Engineer: The target is a DUF1488 family protein from Bordetella.

Target sequence: MFDETARFSPNPKGVAFAFDDRGGDPCVGWVSVDALAELMGKDLSQSEALAAYEKHFCRIHAIVERKISVSQGSRVFVEDLFGA

Starting nanobody: QVQLVESGGGLVRPGGSLRLSCAASGSTLSNYRVGWYRQAPGKQRELVARILIGGGTNYADSVKGRFTISRDNAKNAVYLQMNSLKPEDTAVYYCNALSVLDVPENYWGQGTQVTVSS

Predicted complex (target, then binder):
């Protein structure tokens, strides 16, 4: 579910967001601007990064849930777009 | 750093009402997504209601029409008004405050017991 509280985080560049995991617990996640740019096929401004997150949040949230389930944290990088 | 204290729980008969309060110290709740969660014995914790920074609200299907979450920024508190209570609402109710700022923040209170029983 999209959460209106998502925001750009500048150091390192990414979008921070809130979500509920499959167990219903509130979590904080983050996706790099580079990962969002890969999804969009172009370099992104700050506002474009937020829009890219909104467009792709289902895939990004699925990646975060997988990483949490295997204790790999809640941050999404470019390499996570190509995992199983 | 931020402390959340729930209050307002207790024993009530079916059909009754309770109002839970979540008061914060150490920071202003207006900067947080705030939610009420509940956990009954032997069950997983579940979302009951949440209020977003911008004022939007979400409710679990099982409480829609009976529970109302609200925020009072002047009192630095969030409330859960619970009407038409049922035995299945019996649980420990927890307040959660979440922020996605540069240093992510995720705070929980210690919980307040709500018991609905004849």
């Amino acid at each position: 579910m999209f959460d209106e509280t998502a925001r750009f985080s500048p150091n390192p560049k990414g979008v921070a967001f809130a979500f509920d995991d499959r167990g219903g617990d509130p979590c904080v996640g983050w996706v790099s601007v580079d990962a969002l740019a890969e999804l969009m096929g172009k370099d992104l401004s700050q506002s474009e990064a937020l829009a890219a997150y909104e467009k792709h949040f289902c895939r990004i949230h699925a990646i975060v849930e997988r990483k949490i389930s295997v204790s790999q944290g809640s941050r999404v990088f470019v390499e996570d777009l190509f995992g199983a | 750093q931020v402390q959340l204290v729930e209050s307002g729980g207790g024993l009530v008969r079916p059909g009754g009402s309770l109002r839970l309060s979540c008061a914060a110290s150490g920071s202003t709740l207006s900067n947080y997504r705030v939610g009420w969660y509940r956990q009954a014995p032997g069950k997983q914790r579940e979302l009951v209601a949440r209020i977003l920074i911008g004022g939007g609200t979400n409710y679990a299907d099982s409480v829609k029409g009976r529970f109302t979450i609200s925020r009072d920024n002047a009192k630095n508190a969030v409330y859960l008004q619970m009407n038409s209570l049922k035995p299945e609402d019996t649980a420990v109710y927890y307040c959660n405050a979440l922020s996605v700022l540069d240093v992510p923040e995720n705070y929980w209170g210690q919980g307040t017991q709500v018991t609905v029983s004849s």

All structures and binding effects here are predictions, with no binder made or tested.

What happens with Arg50Lys in the binder's CDR2 and Asn96Tyr in CDR3?

Analyst: The mutant ranks worse, so the starting design stays. Neither has a reliable pose on the target, so contacts cannot explain the difference.

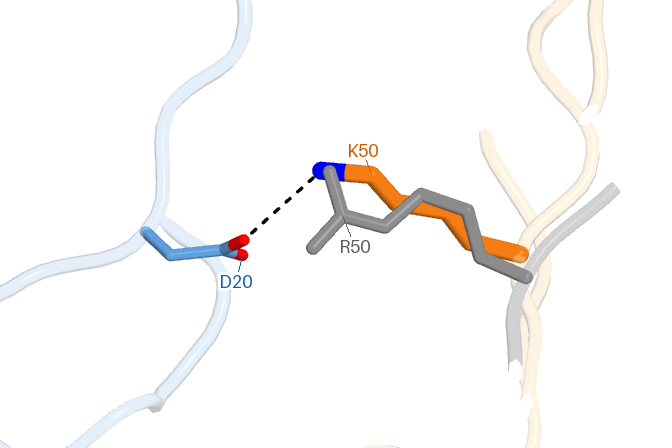
Binder Arg50Lys near target Asp20, with the old side chain gray, the new one orange and the target blue. The close-ups each come from a single predicted structure, whose polar contacts are dashed; the text follows the consensus of the predictions, so the two can differ.

Engineer: What about Leu52Thr in CDR2?

Analyst: It ranks better and becomes the best design so far. A defined pose emerges, with binder Thr52 against target Glu4. A smaller, polar side chain may suit this acidic loop better than leucine.

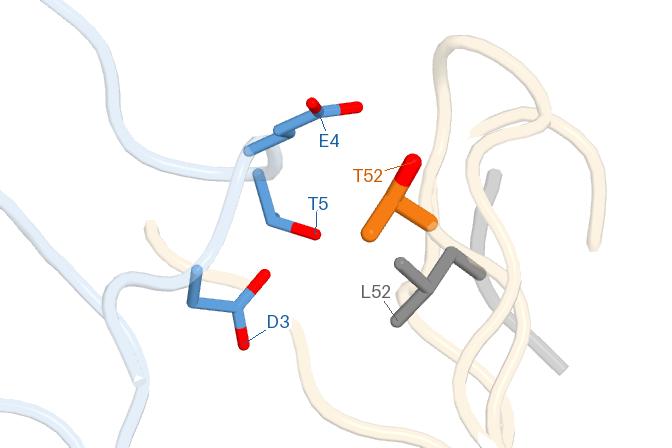
Leu52Thr beside target Asp3, Glu4 and Thr5.

Engineer: And Thr52Tyr, with Asp102Ser in CDR3?

Analyst: That ranks far worse, and the pose becomes uncertain. Binder Thr52 had touched target Glu4, and Asp102 had formed a salt bridge with target Arg7. Either the bulky ring or the lost charge could be responsible.

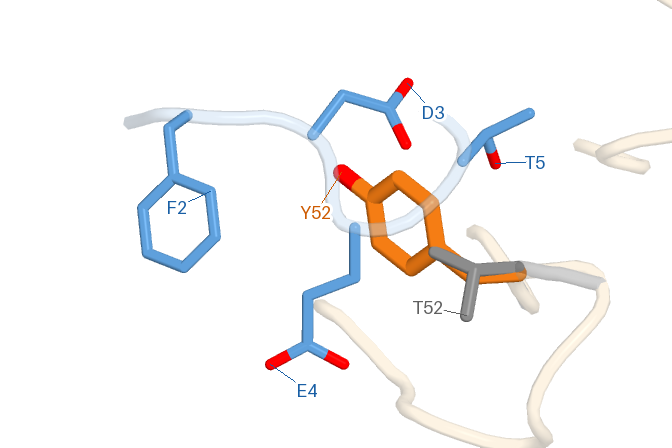
Thr52Tyr laid onto the earlier pose, with target Phe2, Asp3, Glu4 and Thr5.

Engineer: How does Ser99Thr in CDR3 fare?

Analyst: It ranks about the same, and serine stays. Either residue only grazes target Val28, so the added methyl group seems to have little to engage.

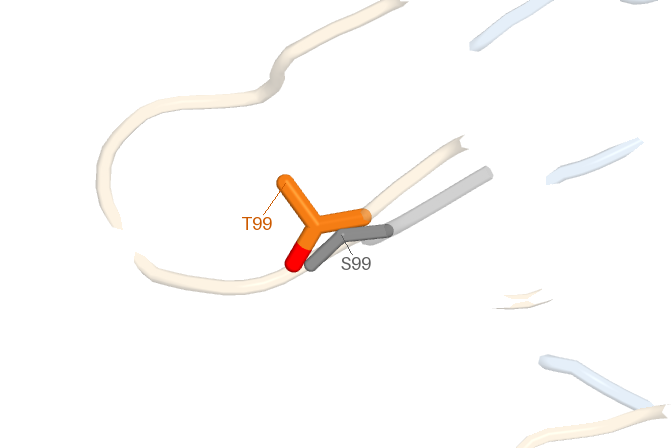
Ser99Thr, with no target residue close enough to be drawn.

Engineer: What does Arg33Gln do in CDR1?

Analyst: The ranking is essentially unchanged, so arginine is kept. Binder Arg33 forms salt bridges with target Asp3 and Asp20 and rests against Thr5, while glutamine just brushes Thr5 and Ala18. Binder Val100 also loses contact with target Thr5. The contacts don't explain why these losses cost so little.

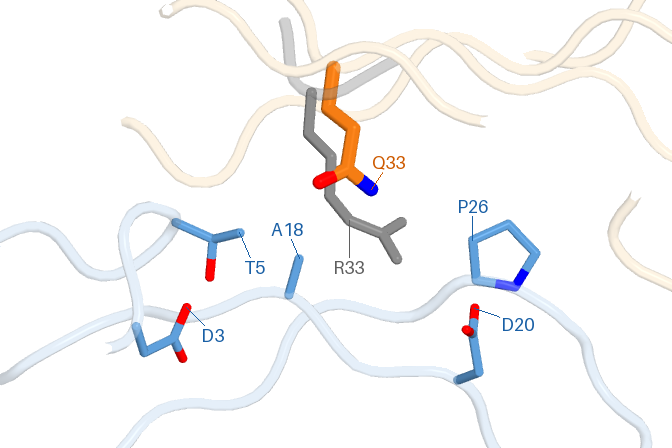
Arg33Gln with target Asp3, Thr5, Ala18 and Asp20.

Engineer: Suppose Arg33Gln comes with Val100Gln in CDR3?

Analyst: The pair ranks far worse, with no dependable pose. Binder Val100 had nestled among target Thr5, Arg7, Ala16, Phe17, Ala18 and Val28, its backbone hydrogen-bonded to Arg7. Since Arg33Gln alone is neutral, disturbing that largely nonpolar patch is the likelier cause.

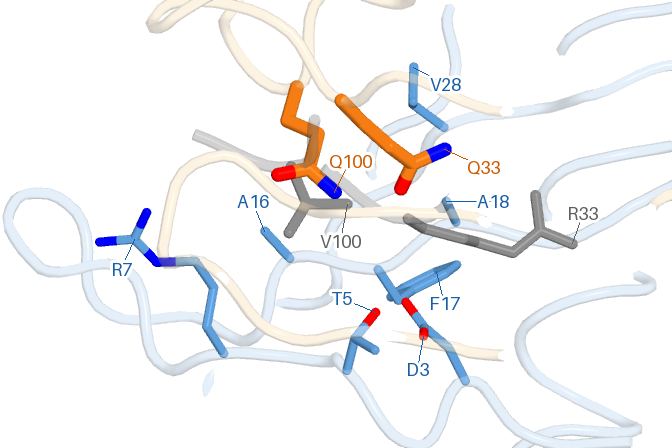
Val100Gln and Arg33Gln with target residues including Asp3, Arg7, Phe17 and Val28.

Engineer: What about Pro104Ile in CDR3?

Analyst: It ranks worse. Binder Pro104 lies against target Val28, whereas the mutant cannot be placed reliably. Isoleucine is also nonpolar, so proline's shape or its restraint on the loop may be what matters.

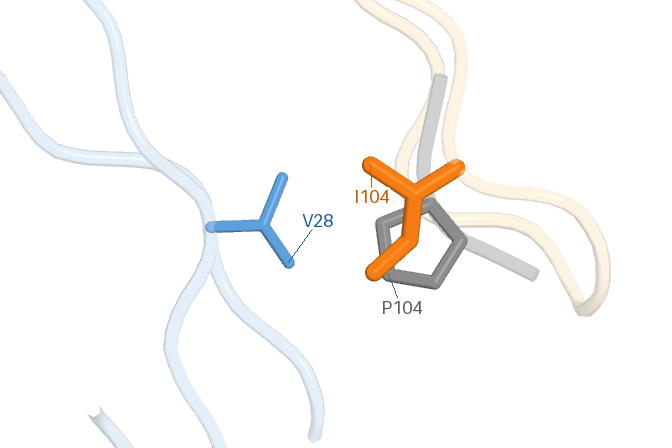
Pro104Ile next to target Val28.

Engineer: And Thr52Asp with Asn96Ile?

Analyst: This mutant ranks far worse and has no clear pose. Binder Thr52 had met target Glu4, and Asn96 had met target Pro26. The acidic loop may repel aspartate, though isoleucine could also contribute.

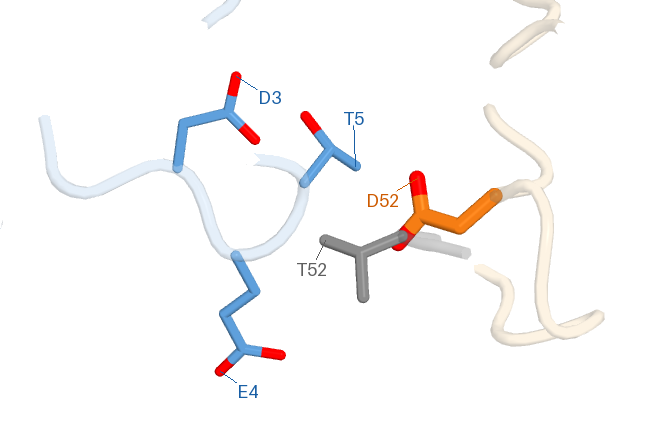
Thr52Asp beside target Asp3, Glu4 and Thr5.

Engineer: How do Ser99Glu and Val100Glu do together?

Analyst: They rank far worse, leaving the placement unresolved. Binder Ser99 had only skimmed target Val28, but Val100 had sat against the target's strands. Burying a negative charge there would probably be costly.

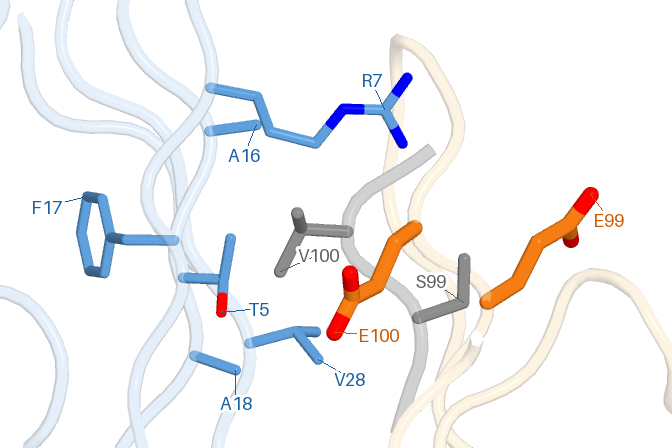
Val100Glu and Ser99Glu with target residues including Arg7, Phe17 and Val28.

Engineer: What about Val100Gln alone?

Analyst: It ranks far worse, so this substitution can do harm without Arg33Gln. Valine's snug fit around target Ala16, Phe17 and Ala18 gives way to an uncertain pose. The longer, polar side chain apparently doesn't fit with the loop as it stands.

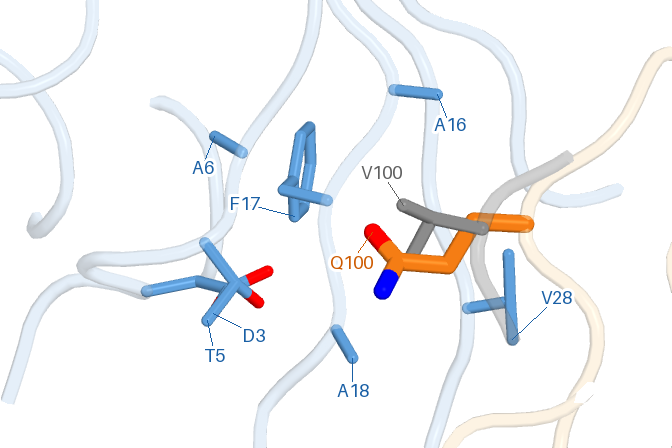
Val100Gln with target residues including Thr5, Ala16, Phe17 and Ala18.

Engineer: And Val100Gln with the neighboring Leu101Ser?

Analyst: That ranks better, and both join Thr52 in the best design so far. Binder Gln100 hydrogen-bonds to target Thr5, including its backbone, while retaining the backbone bond to Arg7 and contact with Ala16, Phe17 and Ala18. Binder Leu101 had leaned on target Arg7, which serine only brushes.

Elsewhere, binder Asp102 gains target Pro12, and Pro104 gains target Gly29 and Arg75. Binder Tyr37 loses its hydrogen bond to target Asp20, and Leu98 its contact with target Ala18. The smaller neighbor may give glutamine room to settle, though serine's effect alone is unknown.

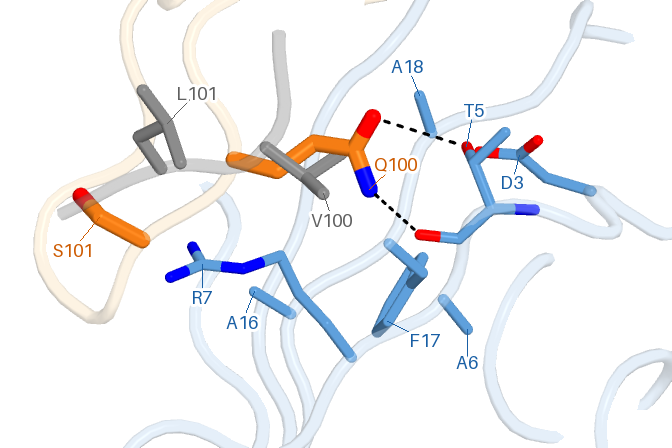
Val100Gln and Leu101Ser with target residues including Thr5, Arg7, Ala16 and Phe17.

Engineer: What comes of Ser99Thr with Ser101Asn?

Analyst: The mutant ranks far worse and lacks a trustworthy pose. Both binder serines had made only glancing contacts, Ser99 with target Val28 and Ser101 around target Arg7 and Ala16. Ser99Thr was neutral earlier, which suggests that position 101 needs to stay small beside Gln100.

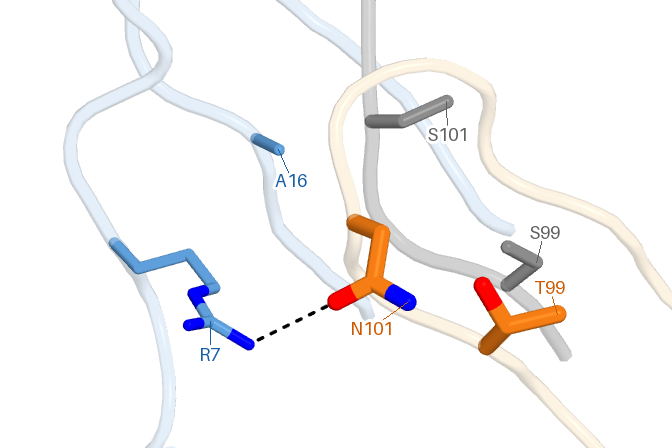
Ser101Asn and Ser99Thr near target Arg7 and Ala16.

Engineer: How does Arg33Gln fare in the current design?

Analyst: Here it ranks better and is carried forward. Binder Arg33 had retained only its salt bridge to target Asp3. Glutamine makes no lasting contact, but binder Gln100 now also rests against target Arg7. The benefit may be indirect, and it seems to depend on the altered CDR3.

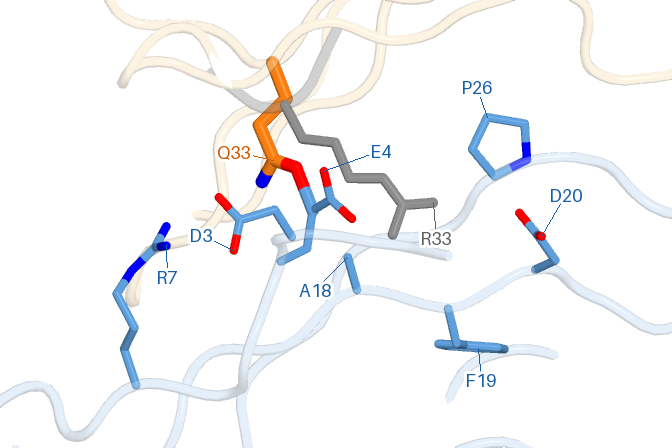
Arg33Gln with target residues including Asp3, Arg7 and Asp20.

Engineer: What about Gly54Lys in CDR2 with Leu98Thr in CDR3?

Analyst: Together they rank better, and both are kept. Binder Gly54 had no persistent contact, whereas Lys54 lies against target Asp3 and hydrogen-bonds to it through the backbone. Its positive charge may suit the acidic loop, although no salt bridge appears. Binder Thr98 touches target Pro26 and Val28, as leucine did.

Binder Gln33 and Thr52 now reach target Phe2, and Thr52 hydrogen-bonds to target Asp3, while Gln100 loses its bond to the backbone of target Thr5. The gains cluster near CDR2, but neither substitution can be credited alone.

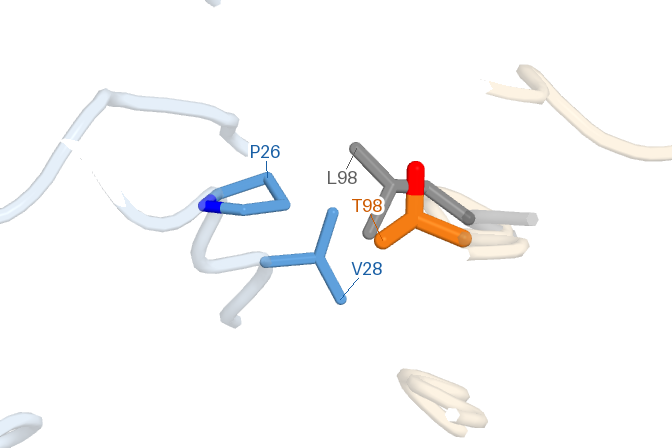
Leu98Thr beside target Pro26 and Val28.

Engineer: And Gln100Phe?

Analyst: It ranks far worse, with no settled pose. Binder Gln100 had hydrogen-bonded to the backbone of target Glu4 and Ala16 while fitting against Arg7 and Phe17. A phenyl ring cannot supply those bonds and may be too bulky.

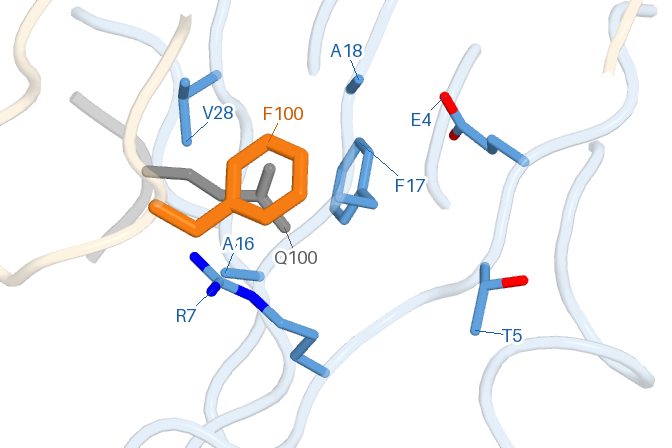
Gln100Phe with target residues including Glu4, Arg7, Ala16 and Phe17.

Engineer: What happens with Ser99Ala and Pro104Ile?

Analyst: They rank far worse, and the pose is again uncertain. Binder Ser99 had hardly met target Val28, while Pro104 had fitted against target Val28, Gly29 and Arg75. Losing proline is the likelier cause, given its earlier result alone.

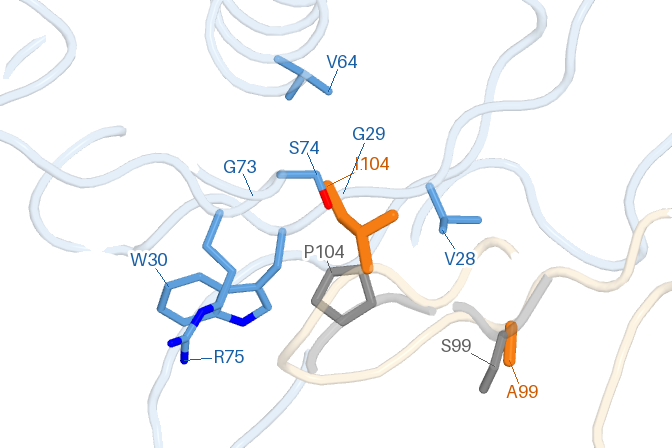
Pro104Ile and Ser99Ala laid onto the earlier pose, near target Val28, Gly29 and Arg75.

Engineer: How about Thr52Val with Pro104Arg?

Analyst: This pair ranks far worse and cannot be placed with confidence. Valine resembles threonine in shape but lacks the hydroxyl that can bond to target Asp3. Arginine replaces proline's compact ring with a positive charge near target Arg75. Either could hurt.

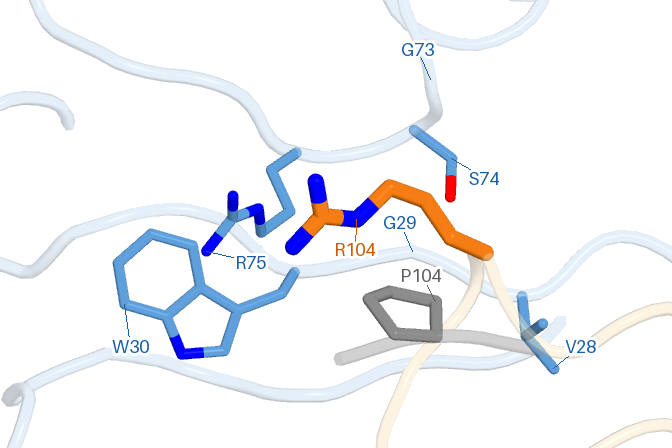
Pro104Arg laid onto the earlier pose, near target Val28, Gly29 and Arg75.

Engineer: Which design is best overall?

Analyst: The one carrying Arg33Gln, Leu52Thr, Gly54Lys, Leu98Thr, Val100Gln and Leu101Ser. It ranks far better than the start and has a confidently predicted interface.

Final sequence: QVQLVESGGGLVRPGGSLRLSCAASGSTLSNYQVGWYRQAPGKQRELVARITIKGGTNYADSVKGRFTISRDNAKNAVYLQMNSLKPEDTAVYYCNATSQSDVPENYWGQGTQVTVSS

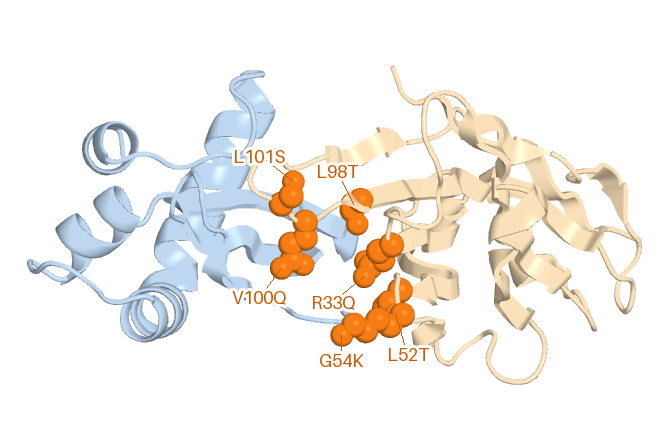
The final complex, with the target pale blue, the binder pale orange and the substituted side chains as orange spheres.

Engineer: What does this target want from a binder?

Analyst: The predictions favor a CDR3 fitted closely to the target's strands. Binder Gln100 supplies hydrogen bonds to the target backbone, provided it has small Ser101 beside it. Binder Pro104 covers target Val28, Gly29 and Arg75, Thr98 meets target Pro26 and Val28, and Asp102 meets target Pro12 and Trp30.

At the target's acidic N-terminal loop, they favor small, polar Thr52 in the binder, with the backbones of Ile53 and Lys54 also bonding to target Asp3. Neutral Gln33 on the binder sits against target Phe2.

Unchanged binder residues complete the modelled interface. Arg50 and Arg45 form salt bridges with target Asp20 and Asp25 respectively, Gln44 bonds to target Gly23, and Tyr37, Asn106 and Trp108 gather around target Pro26.

The predictions argue against isoleucine at binder position 104, phenylalanine at 100, and Gln100 beside Leu101. Less certainly, because they appear only in pairs, they also disfavor tyrosine, aspartate or valine at 52, glutamates at 99 and 100, asparagine at 101 and arginine at 104.